Replacements in a nanobody against a DUF1830 domain-containing protein

The target was a DUF1830 domain-containing protein from Hyellaceae.

Target sequence: MSAAPPIPQATSAILCHYDNSTPTKQLVRLVNSDRSSWEKTLFPEQKISFPEIPEGRLEIYLERKGKRVLEKVVYCYALKASN

Starting nanobody sequence: QVQLQESGGGLVQAGGSLRLSCAASGGFFSIFGMAWFRQAPGKAREFAAGISRDGSNTDYEDSVKGRFTISRDNAKNTMYLQMNSLKPEDTAVYYCAADVTIDNDIGTRPEDYPYWGKGTQVTVSS

Predicted structure:
Amino acid sequence: MSAAPPIPQATSAILCHYDNSTPTKQLVRLVNSDRSSWEKTLFPEQKISFPEIPEGRLEIYLERKGKRVLEKVVYCYALKASN
Amino acid sequence: QVQLQESGGGLVQAGGSLRLSCAASGGFFSIFGMAWFRQAPGKAREFAAGISRDGSNTDYEDSVKGRFTISRDNAKNTMYLQMNSLKPEDTAVYYCAADVTIDNDIGTRPEDYPYWGKGTQVTVSS
């Protein structure tokens, strides 16, 4: 019991996929419970895979005149990996 | 939640060897690019070695090249750092770090990595 610090409690995470299928560069930000895990720039047709709970969100930003503008939000349950 | 746990640190005489391990939780280890950083007393956390998610690319800080070998075993969700020919200047806290990558490039800055372990102390005595 006490010797299990590496044993995780993250049991509900899923494998997510997102691709930027637009002709525009996107700034993509992963958010859960008001915390950002990371941000990545995705050029057209680039893809990213990541783990997150279904309730997490991917925020998609466009850059306009040096400022990022939130374009849309996609919940991670909609990004679950499928083939 | 991704959690990283280092082990294998300790006290060793100069010229000796240690092997560090970094165990990852959550079952997604194979999608992460991984790295070891180290922080000597009074200094910034600095890149030591990195490995791409499929293990095909590795990169090393010049001062450890030829002495340290990074590797990974995706079936065991574990990354390793074999440290040979240790020197007193290798004394530091060693941190495991992970990133979700778009490509196979290896980031060398701490800000490239969103996920971090708690660190393990390596002390090399002369």
């Amino acid at each position: 019991m006490s010797a299990a610090p590496p044993i995780p409690q993250a049991t509900s995470a899923i494998l997510c996929h997102y691709d930027n299928s637009t002709p525009t560069k996107q700034l993509v930000r992963l958010v859960n419970s008001d915390r950002s895990s990371w941000e990545k720039t995705l050029f057209p047709e680039q893809k990213i895979s990541f783990p997150e709970i279904p309730e997490g969100r991917l925020e998609i930003y466009l850059e306009r005149k040096g400022k990022r503008v939130l374009e849309k939000v996609v919940y991670c349950y909609a990004l679950k990996a499928s083939n | 939640q991704v959690q990283l746990q280092e082990s294998g640190g300790g006290l060793v005489q100069a010229g000796g060897s240690l092997r560090l391990s970094c165990a990852a939780s959550g079952g997604f280890f194979s999608i992460f690019g991984m790295a070891w950083f180290r922080q000597a007393p009074g200094k910034a956390r600095e890149f030591a070695a990195g490995i791409s998610r499929d293990g095909s690319n590795t990169d090393y800080e010049d001062s450890v090249k030829g002495r340290f070998t990074i590797s990974r075993d995706n079936a065991k969700n574990t990354m390793y750092l074999q440290m040979n020919s240790l020197k007193p200047e290798d004394t530091a806290v060693y941190y495991c770090a992970a990133d979700v990558t778009i490509d196979n490039d290896i980031g060398t800055r701490p800000e490239d990595y969103p996920y971090w372990g708690k660190g393990t102390q390596v002390t090399v005595s002369s």

Every structure and outcome here reflects a computed prediction of the interface, and none was measured in a laboratory.

The first mutant changed the binder's Gly26 to Tyr and Tyr115 to Asn, and its predicted affinity fell. Position 26, in CDR1, had no stable contact either way. Tyr115, in CDR3, had rested against target Trp38 and hydrogen-bonded to it, whereas Asn held nothing. The binder shifted, and its Phe32 and Pro114 lost target Pro51 and Trp38, respectively. Losing the aromatic ring seemed the likelier cause. The starting sequence remained the working design.

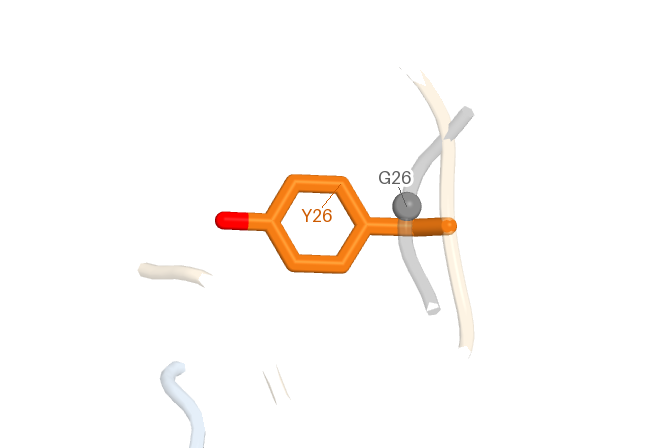
Gly26 to Tyr, with the old binder laid onto the new pose, the old side chain gray and the new one orange; target residues, blue in close-ups, are too distant to appear. Throughout, dashed lines are the polar contacts of just the one model drawn; the text follows the consensus of the predictions, so the two can differ.

Changing Ile31 to Asp and Val100 to Pro gave a mutant predicted to bind far more loosely than the working design. It could not be placed on the target with confidence. Ile31 had touched target Leu15 and Phe50, while Val100 had touched target Trp38 and Phe50 and made a backbone hydrogen bond to target Lys40. A charge suits such a greasy surface poorly, and proline restricts the backbone, so either could have been responsible.

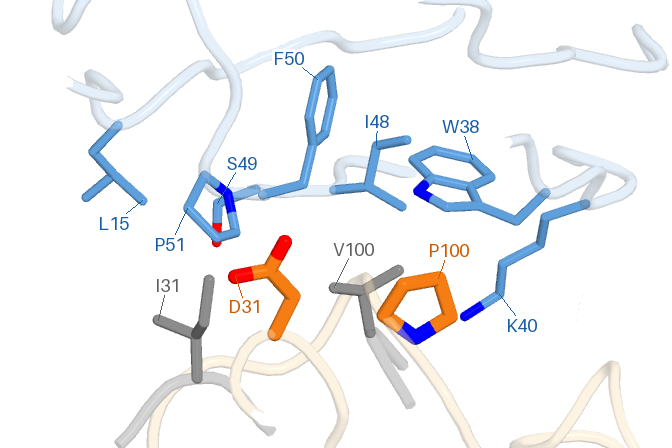
Ile31 to Asp and Val100 to Pro, with target residues including Leu15, Trp38, Lys40 and Phe50.

The binder with Gly26 to Arg and Ile31 to Leu was expected to bind about as avidly as the working design. Arg26 found no lasting partner. Leu31 kept target Leu15 and Phe50 and added Ser49 and Pro51, but the binder's Val100 lost target Trp38. A similar hydrophobic side chain seemed acceptable at 31, though neither replacement was kept.

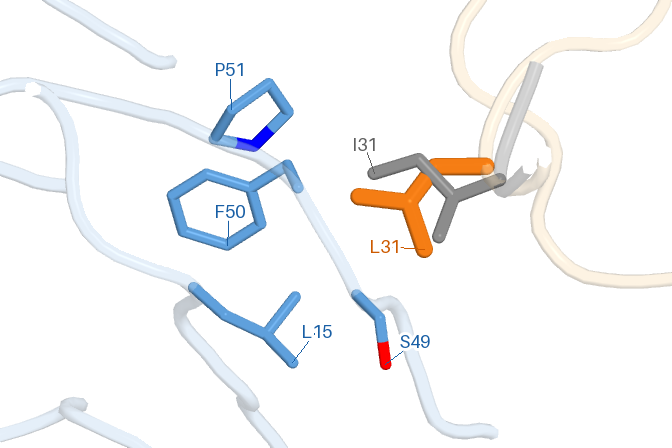
Ile31 to Leu, with target Leu15, Ser49, Phe50 and Pro51.

Together, Phe28 to Pro and Tyr115 to Phe lowered the computed affinity. No reliable pose emerged. Phe28 had covered target Ala13, Ile14, Leu15 and Pro51, a nonpolar patch that proline was probably too small to span. Phe115 kept a ring but lacked tyrosine's hydroxyl, and the two effects could not be separated.

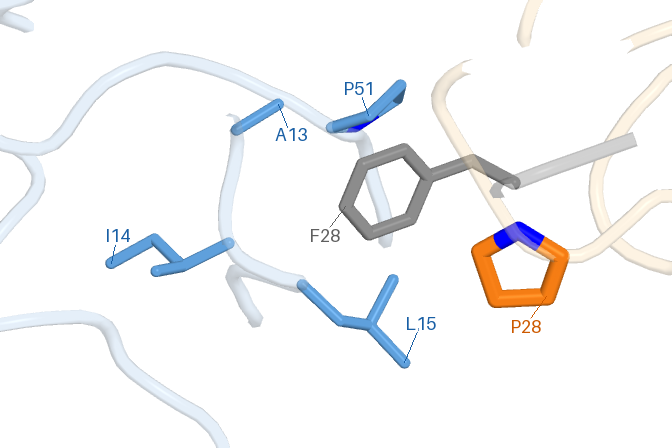
Phe28 to Pro, with target Ala13, Ile14, Leu15 and Pro51.

With Pro114 to Asp and Tyr115 to Trp, predicted affinity stayed about level. Both new residues lay against target Trp38. Asp114 formed a salt bridge with target Lys40 while the binder's Asp99 lost its own, suggesting a trade of partners. New hydrogen bonds from binder Asp103 to target Lys47 and from binder Asp112 to target Lys40 brought no net benefit, and the mutant was set aside.

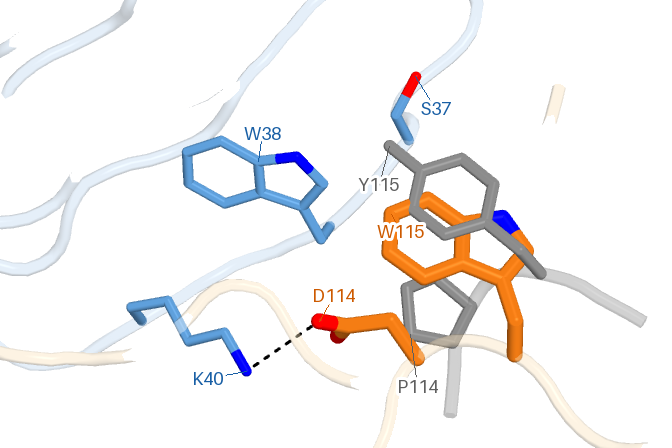
Pro114 to Asp and Tyr115 to Trp, with target Ser37, Trp38 and Lys40.

The mutant carrying Phe28 to His and Asp112 to Tyr was modelled as looser than the working design. Its placement was uncertain. Histidine is more polar than phenylalanine and may have suited the patch around target Leu15 less well. Asp112 had only grazed target Lys40, but removing its charge could also have mattered.

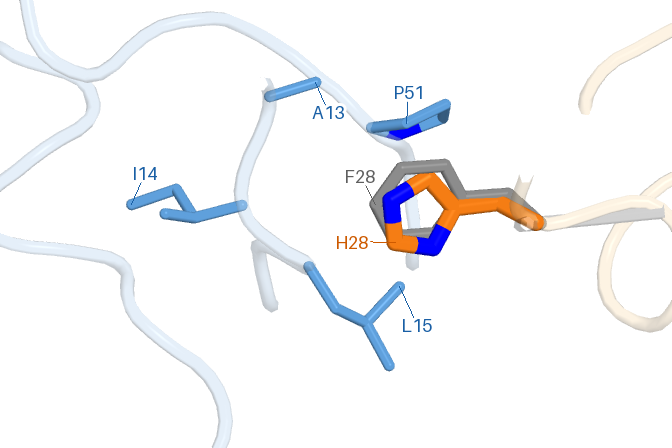
Phe28 to His, with target Ala13, Ile14, Leu15 and Pro51.

The binder with Phe28 to Tyr alone was expected to hold the target about as well as the working design. The ring still covered target Ala13, Ile14, Leu15 and Pro51, and it gained a hydrogen bond to the Leu15 backbone. That bond may only have repaid the cost of taking a hydroxyl out of water. Phe28 stayed.

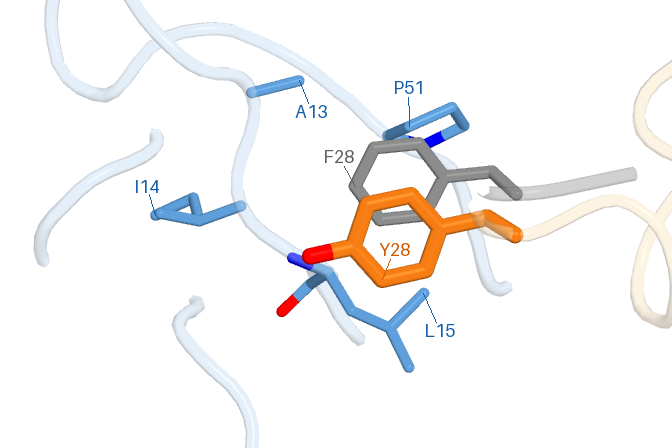
Phe28 to Tyr, with target Ala13, Ile14, Leu15 and Pro51.

Changing Ile102 to Val and Tyr115 to Phe raised the predicted affinity. Ile102, in CDR3, had leaned on target Leu42, Gln46 and Ile48. Val102 instead lay along target Lys47, Ile48 and Ser49, with a backbone-to-backbone hydrogen bond to Lys47. The shorter side chain plausibly let the loop settle against this strand. Phe115 still touched target Trp38 but lost the hydrogen bond, and binder Asp112 gained a backbone hydrogen bond to target Lys40. Neither replacement was tested alone, and both entered the working design.

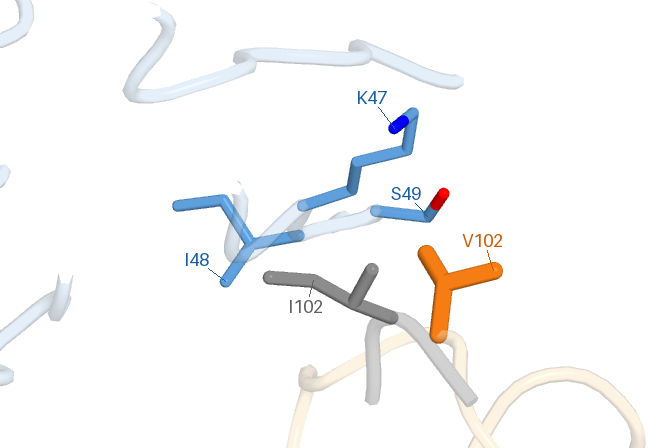
Ile102 to Val, with the old binder laid onto the new pose, beside target Lys47, Ile48 and Ser49.

With Pro114 to Val, computed affinity increased. Proline had touched only target Trp38, while valine also reached Lys40, whose long hydrocarbon stem can support nonpolar packing. This apparently outweighed the binder's Ile31 losing target Phe50. As the sole replacement, Val114 earned the credit and was carried forward.

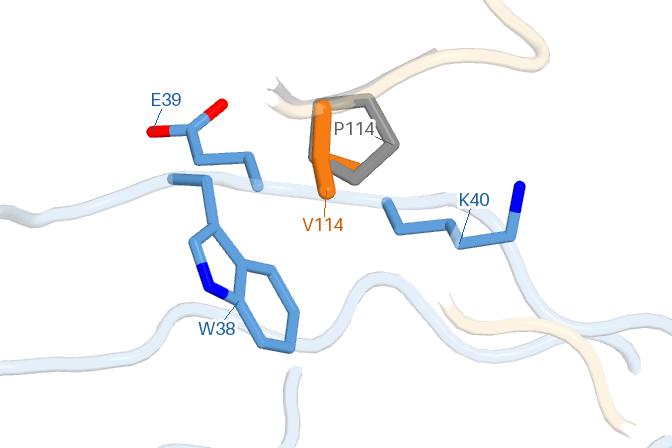
Pro114 to Val, with target Trp38, Glu39 and Lys40.

Val100 to Ile with Val102 to Thr was essentially indistinguishable from the working design in the prediction. By now Val100 touched target Ile48 and Phe50 and shared a backbone hydrogen bond with Ser49. Ile100 kept these and added target Trp38. Thr102 stopped packing against target Lys47 but kept their backbone bond. The surviving backbone pairing may explain the tie, and both valines stayed.

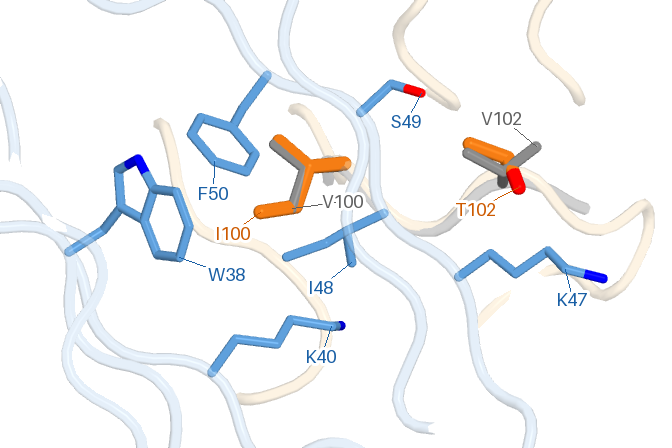
Val100 to Ile and Val102 to Thr, with target Trp38, Lys40 and Lys47 through Phe50.

The binder with Thr101 to Ser was expected to bind about as avidly as the working design. Threonine had hydrogen-bonded to target Lys40, whereas serine only brushed Lys40, Gln46, Lys47 and Ile48. That bond therefore seemed to be worth little. The working design kept Thr101.

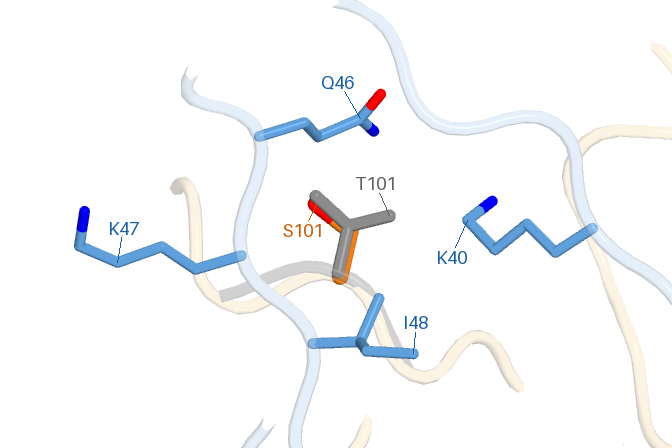
Thr101 to Ser, with target Lys40, Gln46, Lys47 and Ile48.

Phe28 to Leu combined with Val100 to Ile sharply lowered the modelled affinity. Phe28 had been touching target Ala13, Leu15 and Pro51, but leucine reached only Leu15. The pose moved, and Ile100 met target Trp38 and Phe50 while losing Ile48. Despite some new packing by binder Ile31 and Val102, the backbone bonds to target Ser49 and Lys47 disappeared, as did Thr101's bond to target Lys40. Because Ile100 had been tolerated earlier, suspicion fell on Leu28 or on the combination.

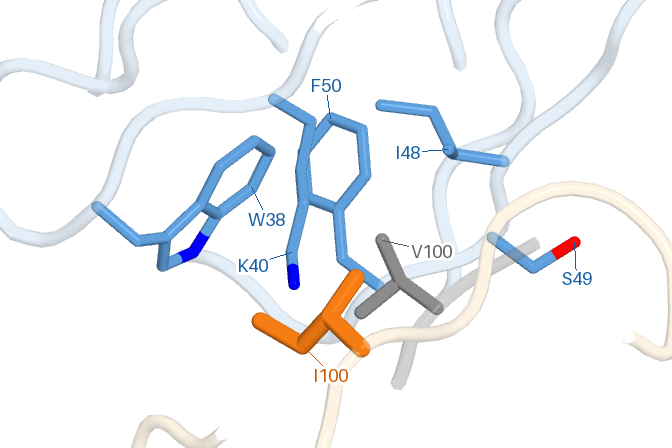
Val100 to Ile, with target Trp38, Lys40, Ile48, Ser49 and Phe50.

With Ile31 to Leu and Thr101 to Gly, predicted affinity decreased. Position 31 exchanged target Ser49 for Leu15, which the binder's Phe28 then lost. Gly101 gave up the hydrogen bond to target Lys40, but serine had done so harmlessly. Glycine's flexibility, or Leu31 crowding Phe28 in this design, seemed a better explanation.

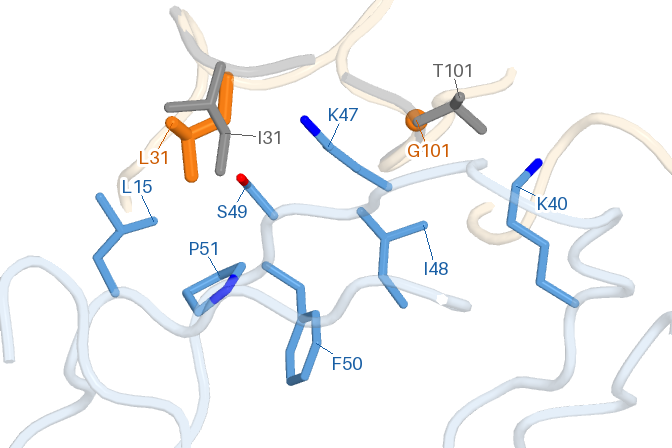
Ile31 to Leu and Thr101 to Gly, with target Leu15, Lys40 and Lys47 through Pro51.

The mutant with Thr101 to Ser and Phe115 to Tyr was predicted to be tighter than the working design. Ser101 again made only glancing contact, while Tyr115 recovered its hydrogen bond to target Trp38. Binder Ile31 regained target Phe50, and binder Val100 picked up target Lys40. Since Ser101 alone had been neutral, the restored hydroxyl was the probable source, which also pointed to Val102 as the helpful half of the earlier pair with Phe115. Ser101 and Tyr115 were both carried forward.

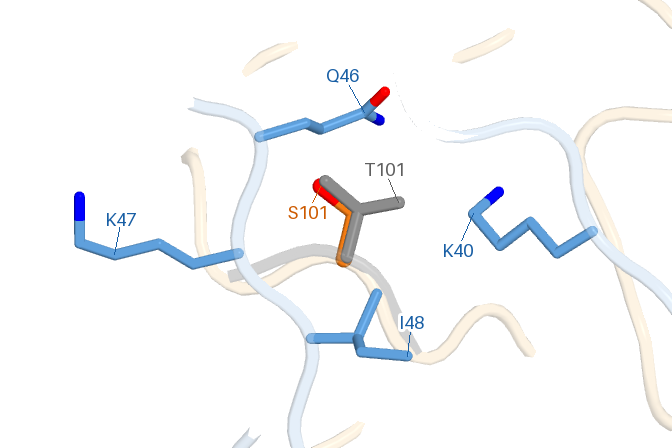
Thr101 to Ser in this mutant, with target Lys40, Gln46, Lys47 and Ile48.

The binder with Ser101 to Arg was expected to bind about as well as the working design. Like serine, arginine merely skimmed target Lys40, Gln46, Lys47 and Ile48. Its flexible chain may have kept its charge away from those lysines. It was not adopted.

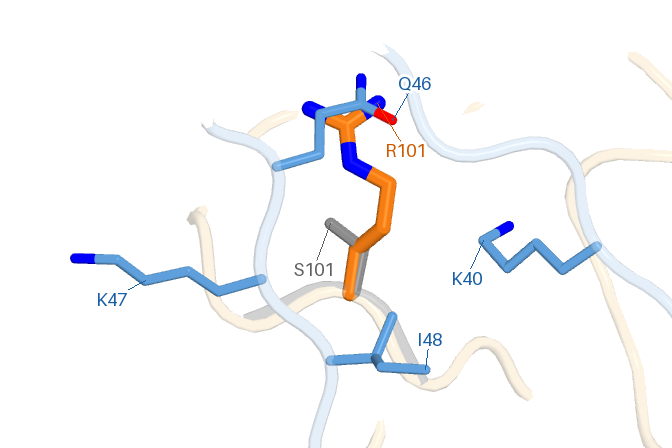
Ser101 to Arg, with target Lys40, Gln46, Lys47 and Ile48.

Changing Ser52 to Asn and Ser101 to Trp reduced the computed affinity. Position 52, in CDR2, had no stable target contact before or after. Trp101 replaced glancing contact with packing against target Lys40, Leu42, Gln46 and Ile48. The contacts did not explain the decline, and neither replacement could be singled out.

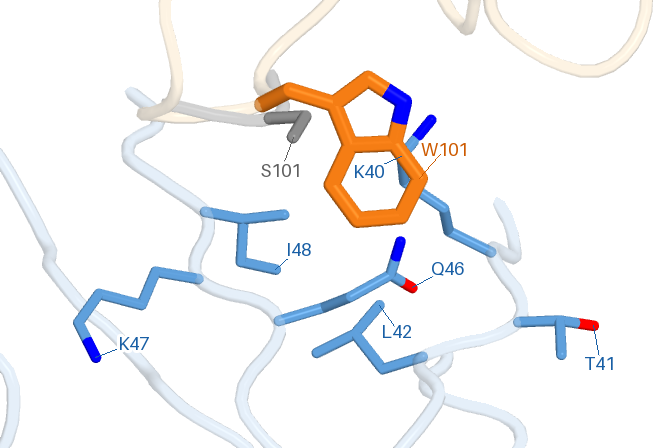
Ser101 to Trp, with target residues including Lys40, Leu42, Gln46 and Ile48.

The best design overall carried Thr101 to Ser, Ile102 to Val and Pro114 to Val, with position 115 back at its original tyrosine. It was predicted to bind far better than the starting nanobody, through a confidently modelled interface.

Final sequence: QVQLQESGGGLVQAGGSLRLSCAASGGFFSIFGMAWFRQAPGKAREFAAGISRDGSNTDYEDSVKGRFTISRDNAKNTMYLQMNSLKPEDTAVYYCAADVSVDNDIGTRPEDYVYWGKGTQVTVSS

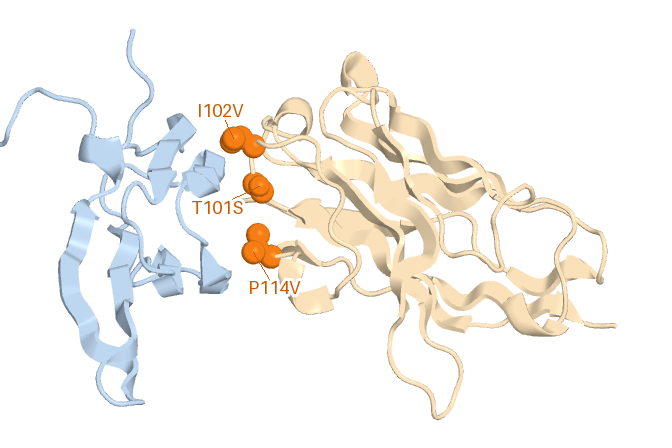
The whole final complex, with the target pale blue, the binder pale orange and the side chains that differ from the start as orange spheres.

For this target, the predictions favored a CDR3 lying along the strand from Lys47 to Phe50, with binder positions 100 and 102 bonded backbone to backbone with target Ser49 and Lys47. Compact, beta-branched side chains suited both positions. Around target Trp38 and Lys40, they favored valine at 114 and an aromatic ring at 115, preferably tyrosine, alongside Asp99's salt bridge and Asp112's backbone bond to that lysine. In CDR1, they favored Phe or Tyr at 28 and a hydrophobic residue at 31, covering target Leu15, Phe50 and Pro51, with binder Phe32 and Val2 also meeting Pro51. Position 101 accepted Ser, Thr or Arg.

The predictions argued against Pro, His or Leu at binder position 28, Asp at 31, Pro at 100, Gly or Trp at 101, and Asn at 115, although each was seen only beside a second replacement. Extra contacts alone did not reliably improve predicted binding.